How a small protein might grip the Arthrobacter CdiA-CT RNase A domain

The target is the bacterial CdiA-CT RNAse A domain-containing protein from Arthrobacter.

Target sequence: MGLGPGLQSPMVDLRGTGKMDLRIAAPQGEITARTDVLNALVHDGKDTVDELSYFLTTESKDEYIAAVRAAVTGYGIDRSRVEEWIRGLNDHPTGRHYSALPPGDKTGLEVIYDLRFDYDKKVHVIIVTVSPKP

Starting binder sequence: MESEEDREARREAREQMIRAFDRYMDGDSPSSAAATYRAFRELERVARRHSAEVAFQRDNPELIILIYSRDE

The predicted pose of the binder on its target:
Amino acid sequence: MGLGPGLQSPMVDLRGTGKMDLRIAAPQGEITARTDVLNALVHDGKDTVDELSYFLTTESKDEYIAAVRAAVTGYGIDRSRVEEWIRGLNDHPTGRHYSALPPGDKTGLEVIYDLRFDYDKKVHVIIVTVSPKP
Amino acid sequence: MESEEDREARREAREQMIRAFDRYMDGDSPSSAAATYRAFRELERVARRHSAEVAFQRDNPELIILIYSRDE
């Protein structure tokens, strides 16, 4: 039960038990992912999703870099920002490397990659947020 | 125009995601298996009600969510 109108925000958090397949149809193609954390913002009384967020996780640094690069061509995330972040990740192989990249909108939806990489704790998470363009 | 109520809901949804990320950082399990299953069923119910479709409401774009358990 939500906290009030406009706070129906169901979340599935299955960490360690399995992943679900996610497919989002967009005006210019689709967004697909496998994820174990998924949250949707749904307004009370409406049959639409206002915003969707999910985790992309990887087992290795190489897989993480590949996923971030794929978002340039797939979602229109800024290549120069991606490559600058990757350079910093490689040049400083320790600690936390967190960065929320500007939205890409190649699909007709805004896609935000919030990069959360931690060498020490071996955390390889991208928090992805998908929403309509303004 | 986004209302103050809508803005607050969006903030809360985004903070839920940050809390979930914090659990990854700490190696913690989800807070409750029952709560997780209940949330999964709610999301599945929303998706099923829309015939595995969910649309964003803005100038008639559509967002379709197909949510499956891999173990099925």
């Amino acid at each position: 039960m939500g906290l009030g109108p406009g706070l129906q925000s169901p979340m599935v958090d299955l960490r360690g038990t399995g992943k679900m397949d996610l497919r989002i149809a967009a005006p210019q193609g689709e967004i697909t992912a496998r994820t174990d954390v998924l949250n949707a913002l749904v307004h009370d009384g409406k049959d639409t999703v206002d915003e969707l967020s999910y985790f992309l996780t990887t087992e290795s640094k190489d897989e993480y870099i590949a996923a971030v690069r794929a978002a340039v061509t797939g979602y229109g995330i800024d290549r120069s920002r991606v490559e600058e972040w990757i350079r910093g990740l490689n040049d400083h192989p320790t600690g936390r490397h967190y960065s929320a990249l500007p939205p890409g909108d190649k699909t007709g939806l805004e896609v935000i990659y919030d990069l959360r990489f931690d060498y020490d704790k071996k955390v390889h998470v991208i928090i992805v947020t998908v929403s309509p363009k303004p | 125009m986004e209302s103050e109520e809508d803005r607050e809901a969006r903030r809360e949804a985004r903070e839920q995601m940050i809390r979930a990320f914090d659990r990854y950082m700490d190696g913690d399990s989800p807070s409750s298996a029952a709560a997780t299953y209940r949330a999964f069923r709610e999301l599945e119910r929303v998706a099923r009600r829309h015939s595995a479709e969910v649309a964003f409401q803005r100038d008639n774009p559509e967002l379709i969510i197909l949510i499956y358990s891999r173990d099925e």

Every structure and every effect on binding described here comes from computation; nothing has been measured in a laboratory.

Problem (round 1): Two positions near opposite ends of the binder change together: glutamate in place of Asp6, early in the first helix, and lysine in place of Tyr68, in the loop after the second strand. What does the pair do?

Solution: The pair is predicted to improve binding, and both mutations are carried forward. Tyr68 has no steady partner on the target, while Lys68 forms a salt bridge with the target's Asp47 and rests against Thr48. Asp6 gives up a hydrogen bond to the target's His43, and Glu6 has only light contact with Leu7 and Lys46. The new pairing of opposite charges at position 68 is a likely reason for the gain, though the two mutations were not separated.

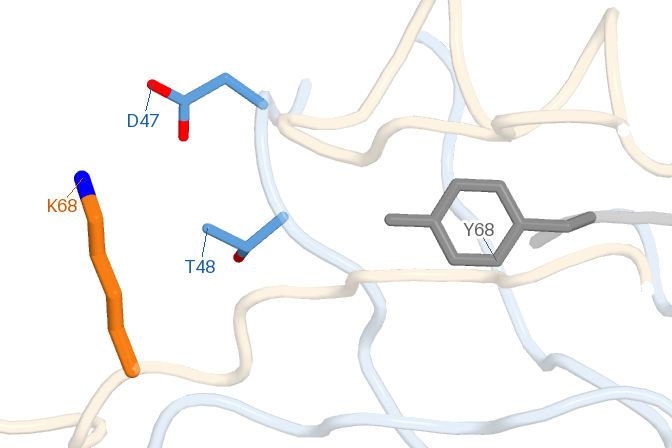
Lysine in place of Tyr68, with the old side chain in gray, the new one in orange and the target's Asp47 and Thr48 in blue. Dashes in these pictures mark polar contacts in a single prediction; only those that persist from model to model count as bonds in the text.

Problem (round 2): Ser51 sits in the loop just after the second helix. What if this small polar residue becomes greasy, with valine in place of Ser51?

Solution: Binding is predicted to stay about the same, so the best design so far keeps Ser51. The serine hydrogen-bonds to the target's Asp47 through both its backbone and its side chain, and Val51 has no steady contact. Meanwhile the binder's Ile67 gains contact with the target's Val49. Perhaps the polar loss and the greasy gain roughly cancel.

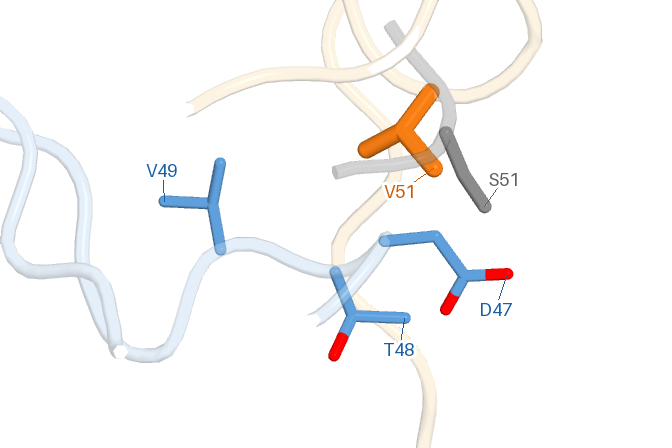
Valine in place of Ser51, near the target's Asp47, Thr48 and Val49.

Problem (round 3): Phe21 lies in the first helix. Can a smaller greasy residue do its job, with isoleucine in place of Phe21?

Solution: This mutation is predicted to impair binding, and Phe21 stays. The phenylalanine lies against the target's Tyr98, Arg116, Val123, Val125 and Ile127. Ile21 keeps three of these and picks up Phe55, but loses Tyr98 and Val123. The likely reason is size and shape: isoleucine is smaller and has no aromatic ring to fill the same space.

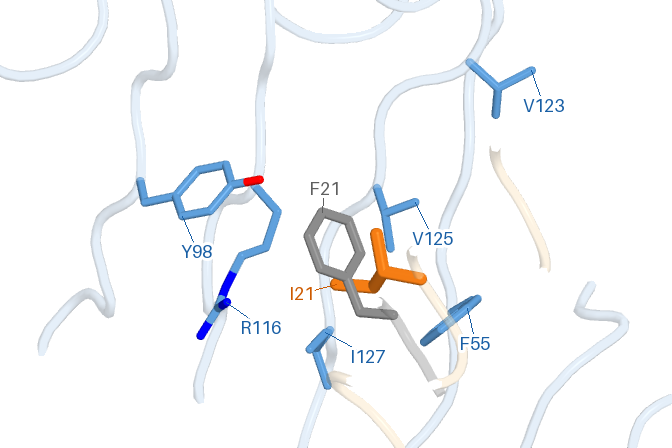
Isoleucine in place of Phe21, with the target's Phe55, Tyr98, Arg116, Val123, Val125 and Ile127.

Problem (round 4): Now the end of the first helix and the loop beyond it change together: histidine in place of Met25 and proline in place of Ser31. How does the design respond?

Solution: Together they are predicted to improve binding, and both join the best design so far. Met25 covers the target's Asp118, Lys121 and Val123. His25 keeps all three and adds a hydrogen bond to Asp118. Ser31 only grazes Gly16, whereas Pro31 settles against Asp13. A polar ring beside an acidic residue is a plausible source of the gain, but the proline may contribute too.

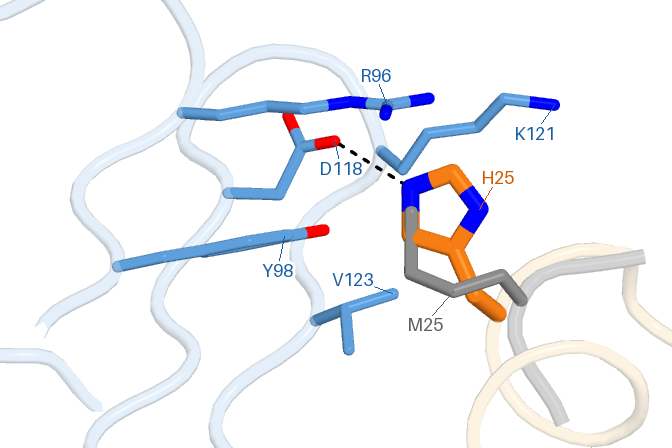
Histidine in place of Met25, with the target's Arg96, Tyr98, Asp118, Lys121 and Val123.

Problem (round 5): Three positions change at once: alanine in place of Thr36 and phenylalanine in place of His50, at the two ends of the second helix, and leucine in place of Pro61, in the second strand. What is the combined effect?

Solution: The trio is predicted to improve binding, and all three are carried forward. His50 touches the target's Val42 and His43, and its side chain hydrogen-bonds to the backbone of Lys46. Phe50 gives up that bond but lies against Val42, Asp47, Thr48 and Val49. Leu61 keeps the backbone pairing with Asp21 and the contact with Met20, and adds Leu14. Position 36 makes only light contacts either way. More greasy surface probably helps, though no single mutation can claim the credit.

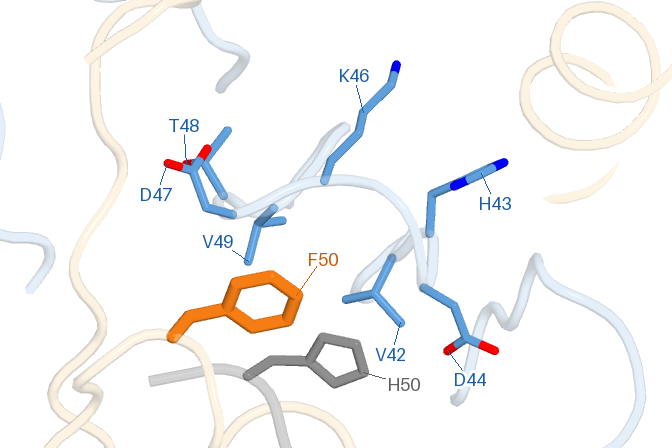
Phenylalanine in place of His50, with the target's Val42, His43, Asp44, Lys46, Asp47, Thr48 and Val49.

Problem (round 6): Leu66 sits in the second strand, which runs alongside a strand of the target. What does proline in place of Leu66 do there?

Solution: It is predicted to impair binding, and Leu66 stays. The leucine rests against the target's Ala25, while Pro66 has no steady contact. The whole binder also shifts, and Leu61 loses its backbone hydrogen bond with the target's Asp21. Proline has no backbone N-H to offer and often disturbs strands, which may be the cause.

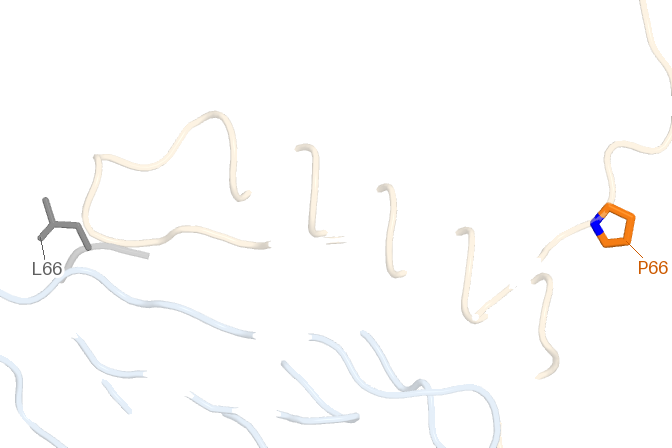
Proline in place of Leu66, with no target residue close enough to be drawn.

Problem (round 7): Three larger swaps arrive together: tyrosine in place of Ala13 in the first helix, tryptophan in place of Arg49 in the second helix, and arginine in place of Leu66 in the second strand. Does added bulk pay off?

Solution: The combination is predicted to impair binding by a large margin, and none of it is kept. Tyr13 actually gains contacts, including hydrogen bonds to the target's Glu51 and Ser53. Arg49, however, loses its salt bridge with Asp44 and its side chain's bond to the backbone of His43, and Trp49 only lies against Gln8 and Asp44. Arg66 still touches Ala25. Elsewhere, the binder's Glu6 and Arg10 lose salt bridges to Lys46 and Glu51. The lost charge pairs may outweigh the new contacts, but the blame cannot be divided among the three.

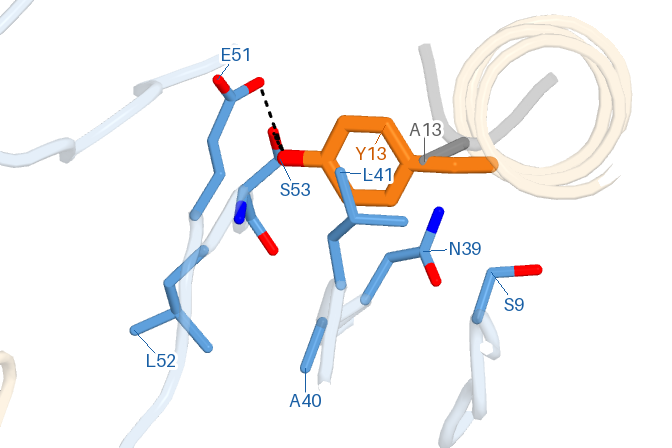
Tyrosine in place of Ala13, with the target's Ser9, Asn39, Ala40, Leu41, Glu51, Leu52 and Ser53.

Problem (round 8): Arg45 is in the second helix. Does it matter which positive residue sits there, if lysine goes in place of Arg45?

Solution: Apparently not much: binding is predicted to be about the same, and the arginine stays. Arg45 only brushes the target's Gln8, and Lys45 has no steady contact. With the charge kept and so little contact to lose, a neutral result is unsurprising.

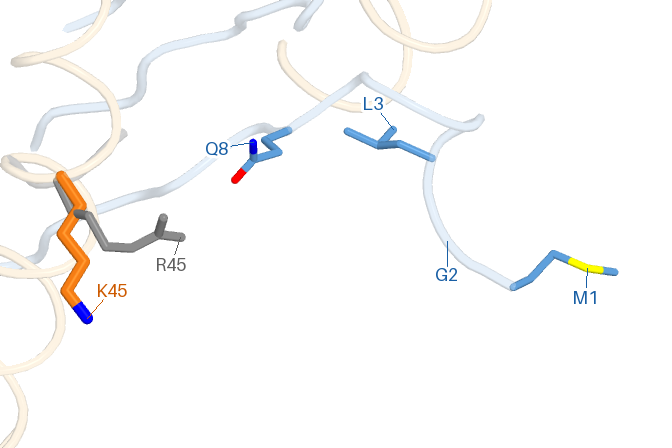
Lysine in place of Arg45, near the target's Met1, Gly2, Leu3 and Gln8.

Problem (round 9): Tyrosine in place of Glu6, in the first helix, comes with glutamate in place of Tyr37, in the second. One position loses an acid and the other gains one. What follows?

Solution: The pair is predicted to impair binding, and both original residues stay. In the best design so far, Glu6 forms a salt bridge with the target's Lys46; Tyr6 lies against Asp50 instead. Tyr37 rests on Thr17, but Glu37 has no steady contact. The binder's Arg14 also swaps its salt bridge with Glu51 for one with Asp114, close to the like-charged Arg116. Losing the Glu6 charge pair may hurt, but Tyr37 goes at the same time.

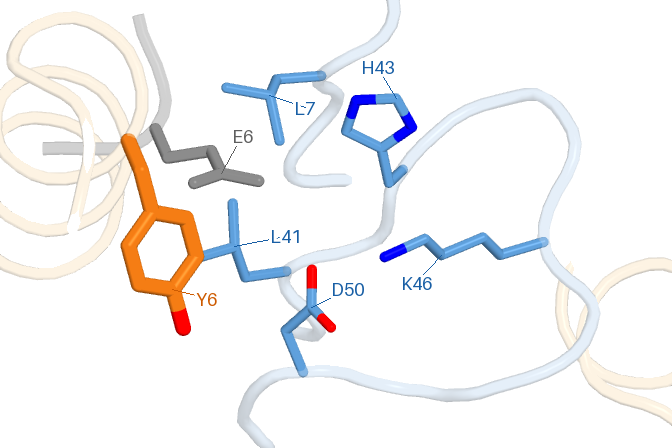
Tyrosine in place of Glu6, with the target's Leu7, Leu41, His43, Lys46 and Asp50.

Problem (round 10): At the end of the first helix, glutamate goes in place of Asp26, and in the loop that follows, glutamine goes in place of Ser29. Do longer side chains reach anything useful?

Solution: Binding is predicted to be about the same, so neither is adopted. Asp26 only grazes the target's Lys121, while Glu26 forms a salt bridge with it. Ser29 has slight contact with Arg15, and Gln29 has none that lasts. The binder's Val46 also loses its contact with Pro10. A salt bridge at the edge of an interface can be worth little, which would fit this result.

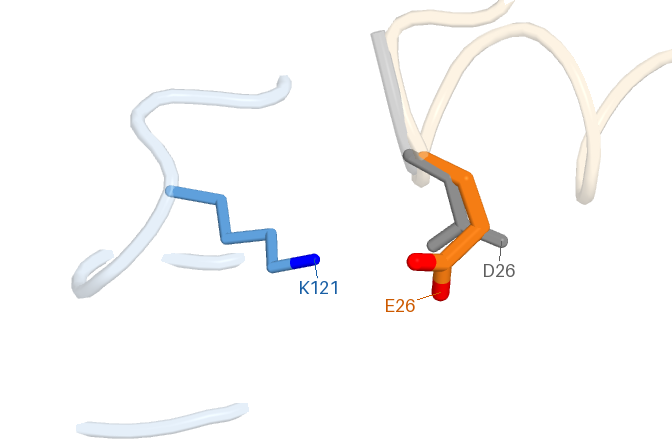
Glutamate in place of Asp26, with the target's Lys121.

Problem (round 11): Position 6 is tested by itself, with tryptophan in place of Glu6. How does a large aromatic ring fare there?

Solution: It is predicted to impair binding, and Glu6 stays. Trp6 lies against the target's Leu41, His43 and Asp50, but the salt bridge with Lys46 is gone. Arg14 again leaves Glu51 for Asp114, near Arg116. The simplest reading is that the ring's contacts do not repay the lost charge pairing.

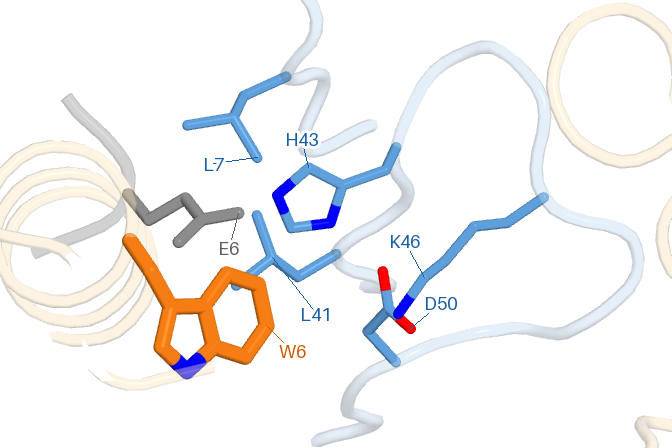
Tryptophan in place of Glu6, with the target's Leu7, Leu41, His43, Lys46 and Asp50.

Problem (round 12): Three greasy residues are exchanged for other greasy ones: methionine in place of Phe40 in the second helix, and phenylalanine in place of Leu61 and valine in place of Ile65 in the second strand. Does the exact shape matter?

Solution: The set is predicted to leave binding about the same, and none of it is carried forward. Met40 keeps the target's Val12 and Met20 and adds Leu14. Phe61 keeps Met20 but loses Leu14. Val65 keeps its backbone pairing with Arg23 and Ala25 and its contact with Val49, but loses Ile24. The surface stays greasy throughout, which may be why little changes, although opposing effects could also be hidden in the set.

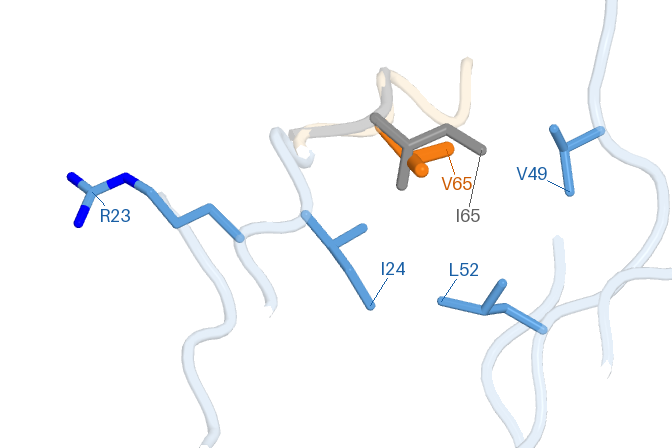
Valine in place of Ile65, with the target's Arg23, Ile24, Val49 and Leu52.

Problem (round 13): Valine in place of Ser51 returns, now on a binder whose neighboring residue 50 is phenylalanine. Is the answer the same as before?

Solution: No. This time the mutation is predicted to improve binding, and Val51 joins the best design so far. Here Ser51 no longer holds on to Asp47, and neither it nor Val51 has a steady target contact. The binder's Ile67 gains contact with the target's Val49 and Leu52. With no hydrogen bonds left to lose, the swap may simply cost less than it did earlier.

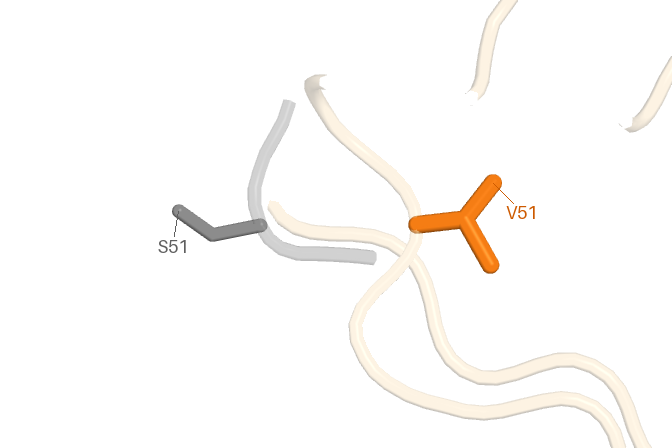
Valine in place of Ser51, with no target residue close enough to be drawn.

Problem (round 14): Ala20 sits in the first helix and Ser69 in the loop after the second strand. What happens with valine in place of Ala20 and glutamate in place of Ser69?

Solution: The pair is predicted to impair binding, and both original residues stay. Ala20 touches the target's Met11; Val20 keeps that and adds Val37 and Phe55. Ser69 has light contacts with Pro27, Gly108 and Pro132, while Glu69 lies against Pro27 alone. Gln16 also loses its side chain's bond to the backbone of Ser9. The contacts do not clearly explain the drop; the extra bulk at position 20 may crowd a tight spot.

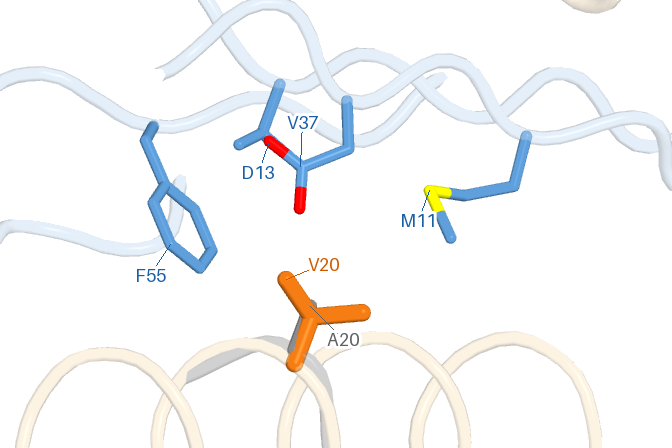
Valine in place of Ala20, with the target's Met11, Asp13, Val37 and Phe55.

Problem (round 15): Two residues of the second strand are trimmed slightly, with valine in place of Leu63 and valine in place of Ile65. Can this strand spare the bulk?

Solution: The pair is predicted to impair binding, so Leu63 and Ile65 remain. The backbone pairing with the target's Asp21, Arg23 and Ala25 survives. Val63 keeps Met20 and Leu22 and even adds Leu38, but Val65 loses Ile24. Farther away, Arg49 loses its side chain's bond to the backbone of His43. Smaller side chains probably fill the space less well, though the contacts at position 63 do not show it.

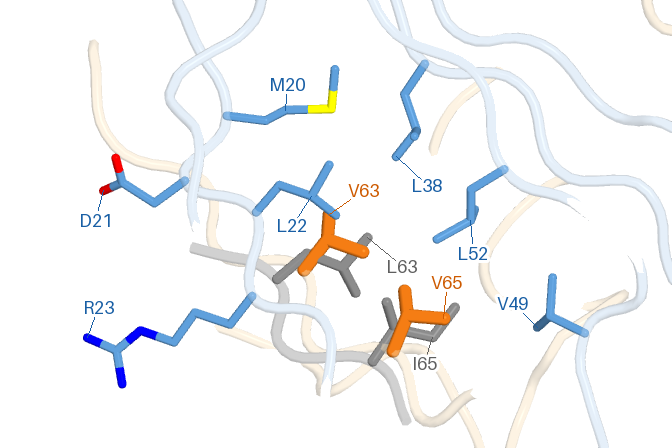
Valine in place of Leu63 and of Ile65, with the target's Met20, Asp21, Leu22, Arg23, Leu38, Val49 and Leu52.

Problem (round 16): The trimming moves one residue along, with valine in place of Ile64 together with valine in place of Ile65. What changes now?

Solution: This pair, too, is predicted to impair binding, and both isoleucines stay. Yet the direct contacts hardly move: Val64 still lies against the target's Arg23, and Val65 keeps Ile24, Val49, Leu52 and its backbone pairing. The losses are elsewhere, including Glu6's salt bridge with Lys46 and Met17's contact with Ile127. The local contacts therefore leave the result largely unexplained.

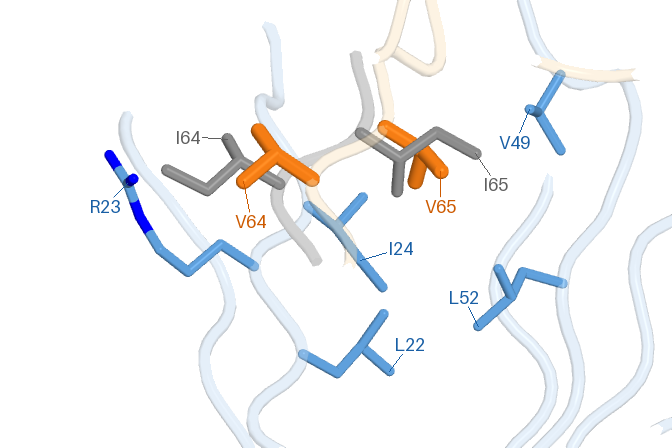
Valine in place of Ile64 and of Ile65, with the target's Leu22, Arg23, Ile24, Val49 and Leu52.

Problem (round 17): Phe50 closes the second helix. Would a flexible greasy chain serve as well, with methionine in place of Phe50?

Solution: The mutation is predicted to impair binding, and Phe50 stays. Phe50 lies against the target's Val42, Asp47, Thr48 and Val49, and Met50 keeps only the last two. Next door, Arg49 loses its side chain's bonds to the backbone of His43 and Lys46. The broad, rigid ring probably covers this patch better.

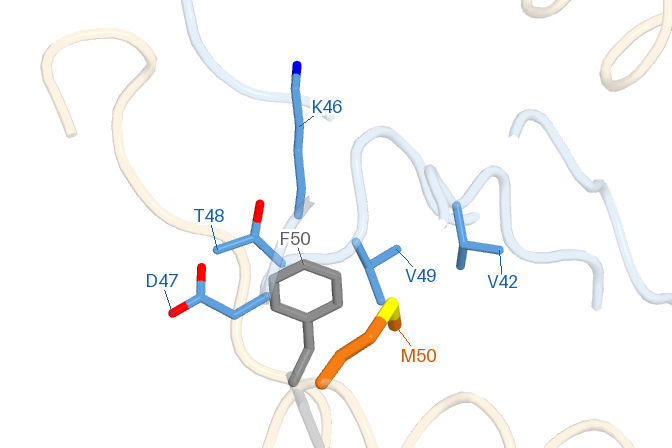
Methionine in place of Phe50, with the target's Val42, Lys46, Asp47, Thr48 and Val49.

Problem (round 18): Arginine goes in place of Glu42, in the second helix, along with proline in place of Leu66, in the second strand. How does this pair do?

Solution: It is predicted to impair binding, and neither mutation is kept. Glu42 has only slight contact with the target's Gln8, and Arg42 has none that lasts. Both Leu66 and Pro66 make light contacts with Ala25 and Val49, so direct contact does not explain the drop. Proline's poor fit in a strand is again a reasonable suspect, but the arginine cannot be cleared.

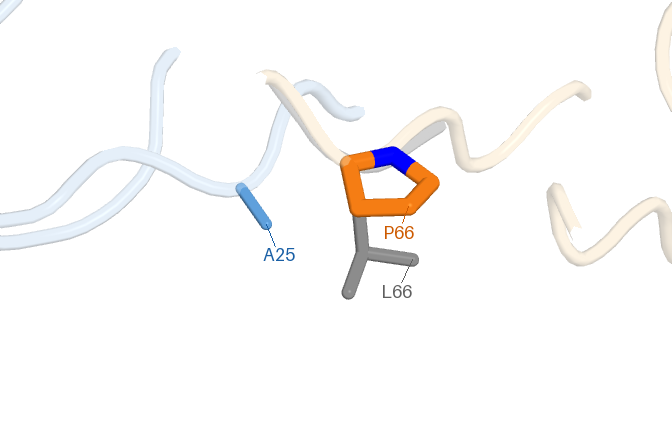
Proline in place of Leu66, with the target's Ala25.

The best design overall is the one that emerged from round 13. It carries Glu6, His25, Pro31, Ala36, Phe50, Val51, Leu61 and Lys68, and is predicted to bind far better than the starting design.

Final binder sequence: MESEEEREARREAREQMIRAFDRYHDGDSPPSAAAAYRAFRELERVARRFVAEVAFQRDNLELIILIKSRDE

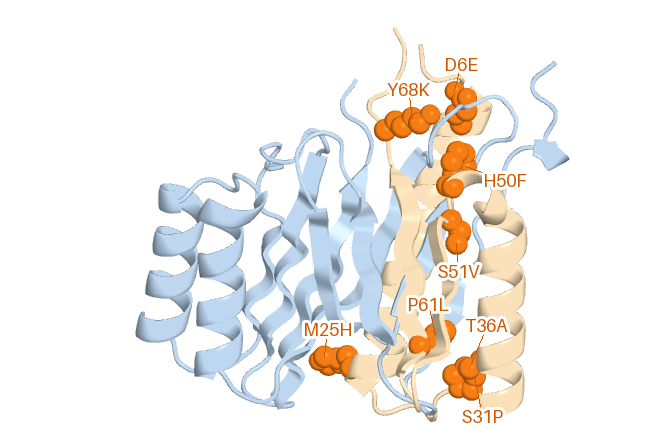
The whole final complex, with the target in pale blue, the binder in pale orange and the side chains that differ from the start shown as orange spheres.

What does this target want from a binder? The predictions favor a greasy core with charges placed around it. In the first helix, Phe21 should stay large and aromatic to cover the target's Tyr98, Val123 and Val125, and isoleucine falls short. Met17 reaches the same greasy region, though it was never varied. Ala20 is probably best kept small, a lesson blurred by the change at position 69 that came with it.

In the second helix, position 50 favors phenylalanine over methionine against Val42 and Val49. In the second strand, backbone pairing with Asp21, Arg23 and Ala25 lines the binder up with the target. Leu63, Ile64 and Ile65 are safest left at full size, although valine at 65 did no net harm in one combination. Proline at 66 is best avoided: it did badly alone and again in company.

Charge matters where a partner waits. An acid at position 6 suits Lys46, and both aromatic replacements did worse. Lysine at 68 suits Asp47, and histidine at 25 suits Asp118, though each of those arrived with another mutation. Arg10 and Arg14 face Glu51, and Arg49 sits near Asp44; keeping them is sensible, but no round tests any of them alone. Finally, context counts: valine at 51 was neutral in one background and helpful in another, so a neutral mutation can merit a second try once its surroundings change.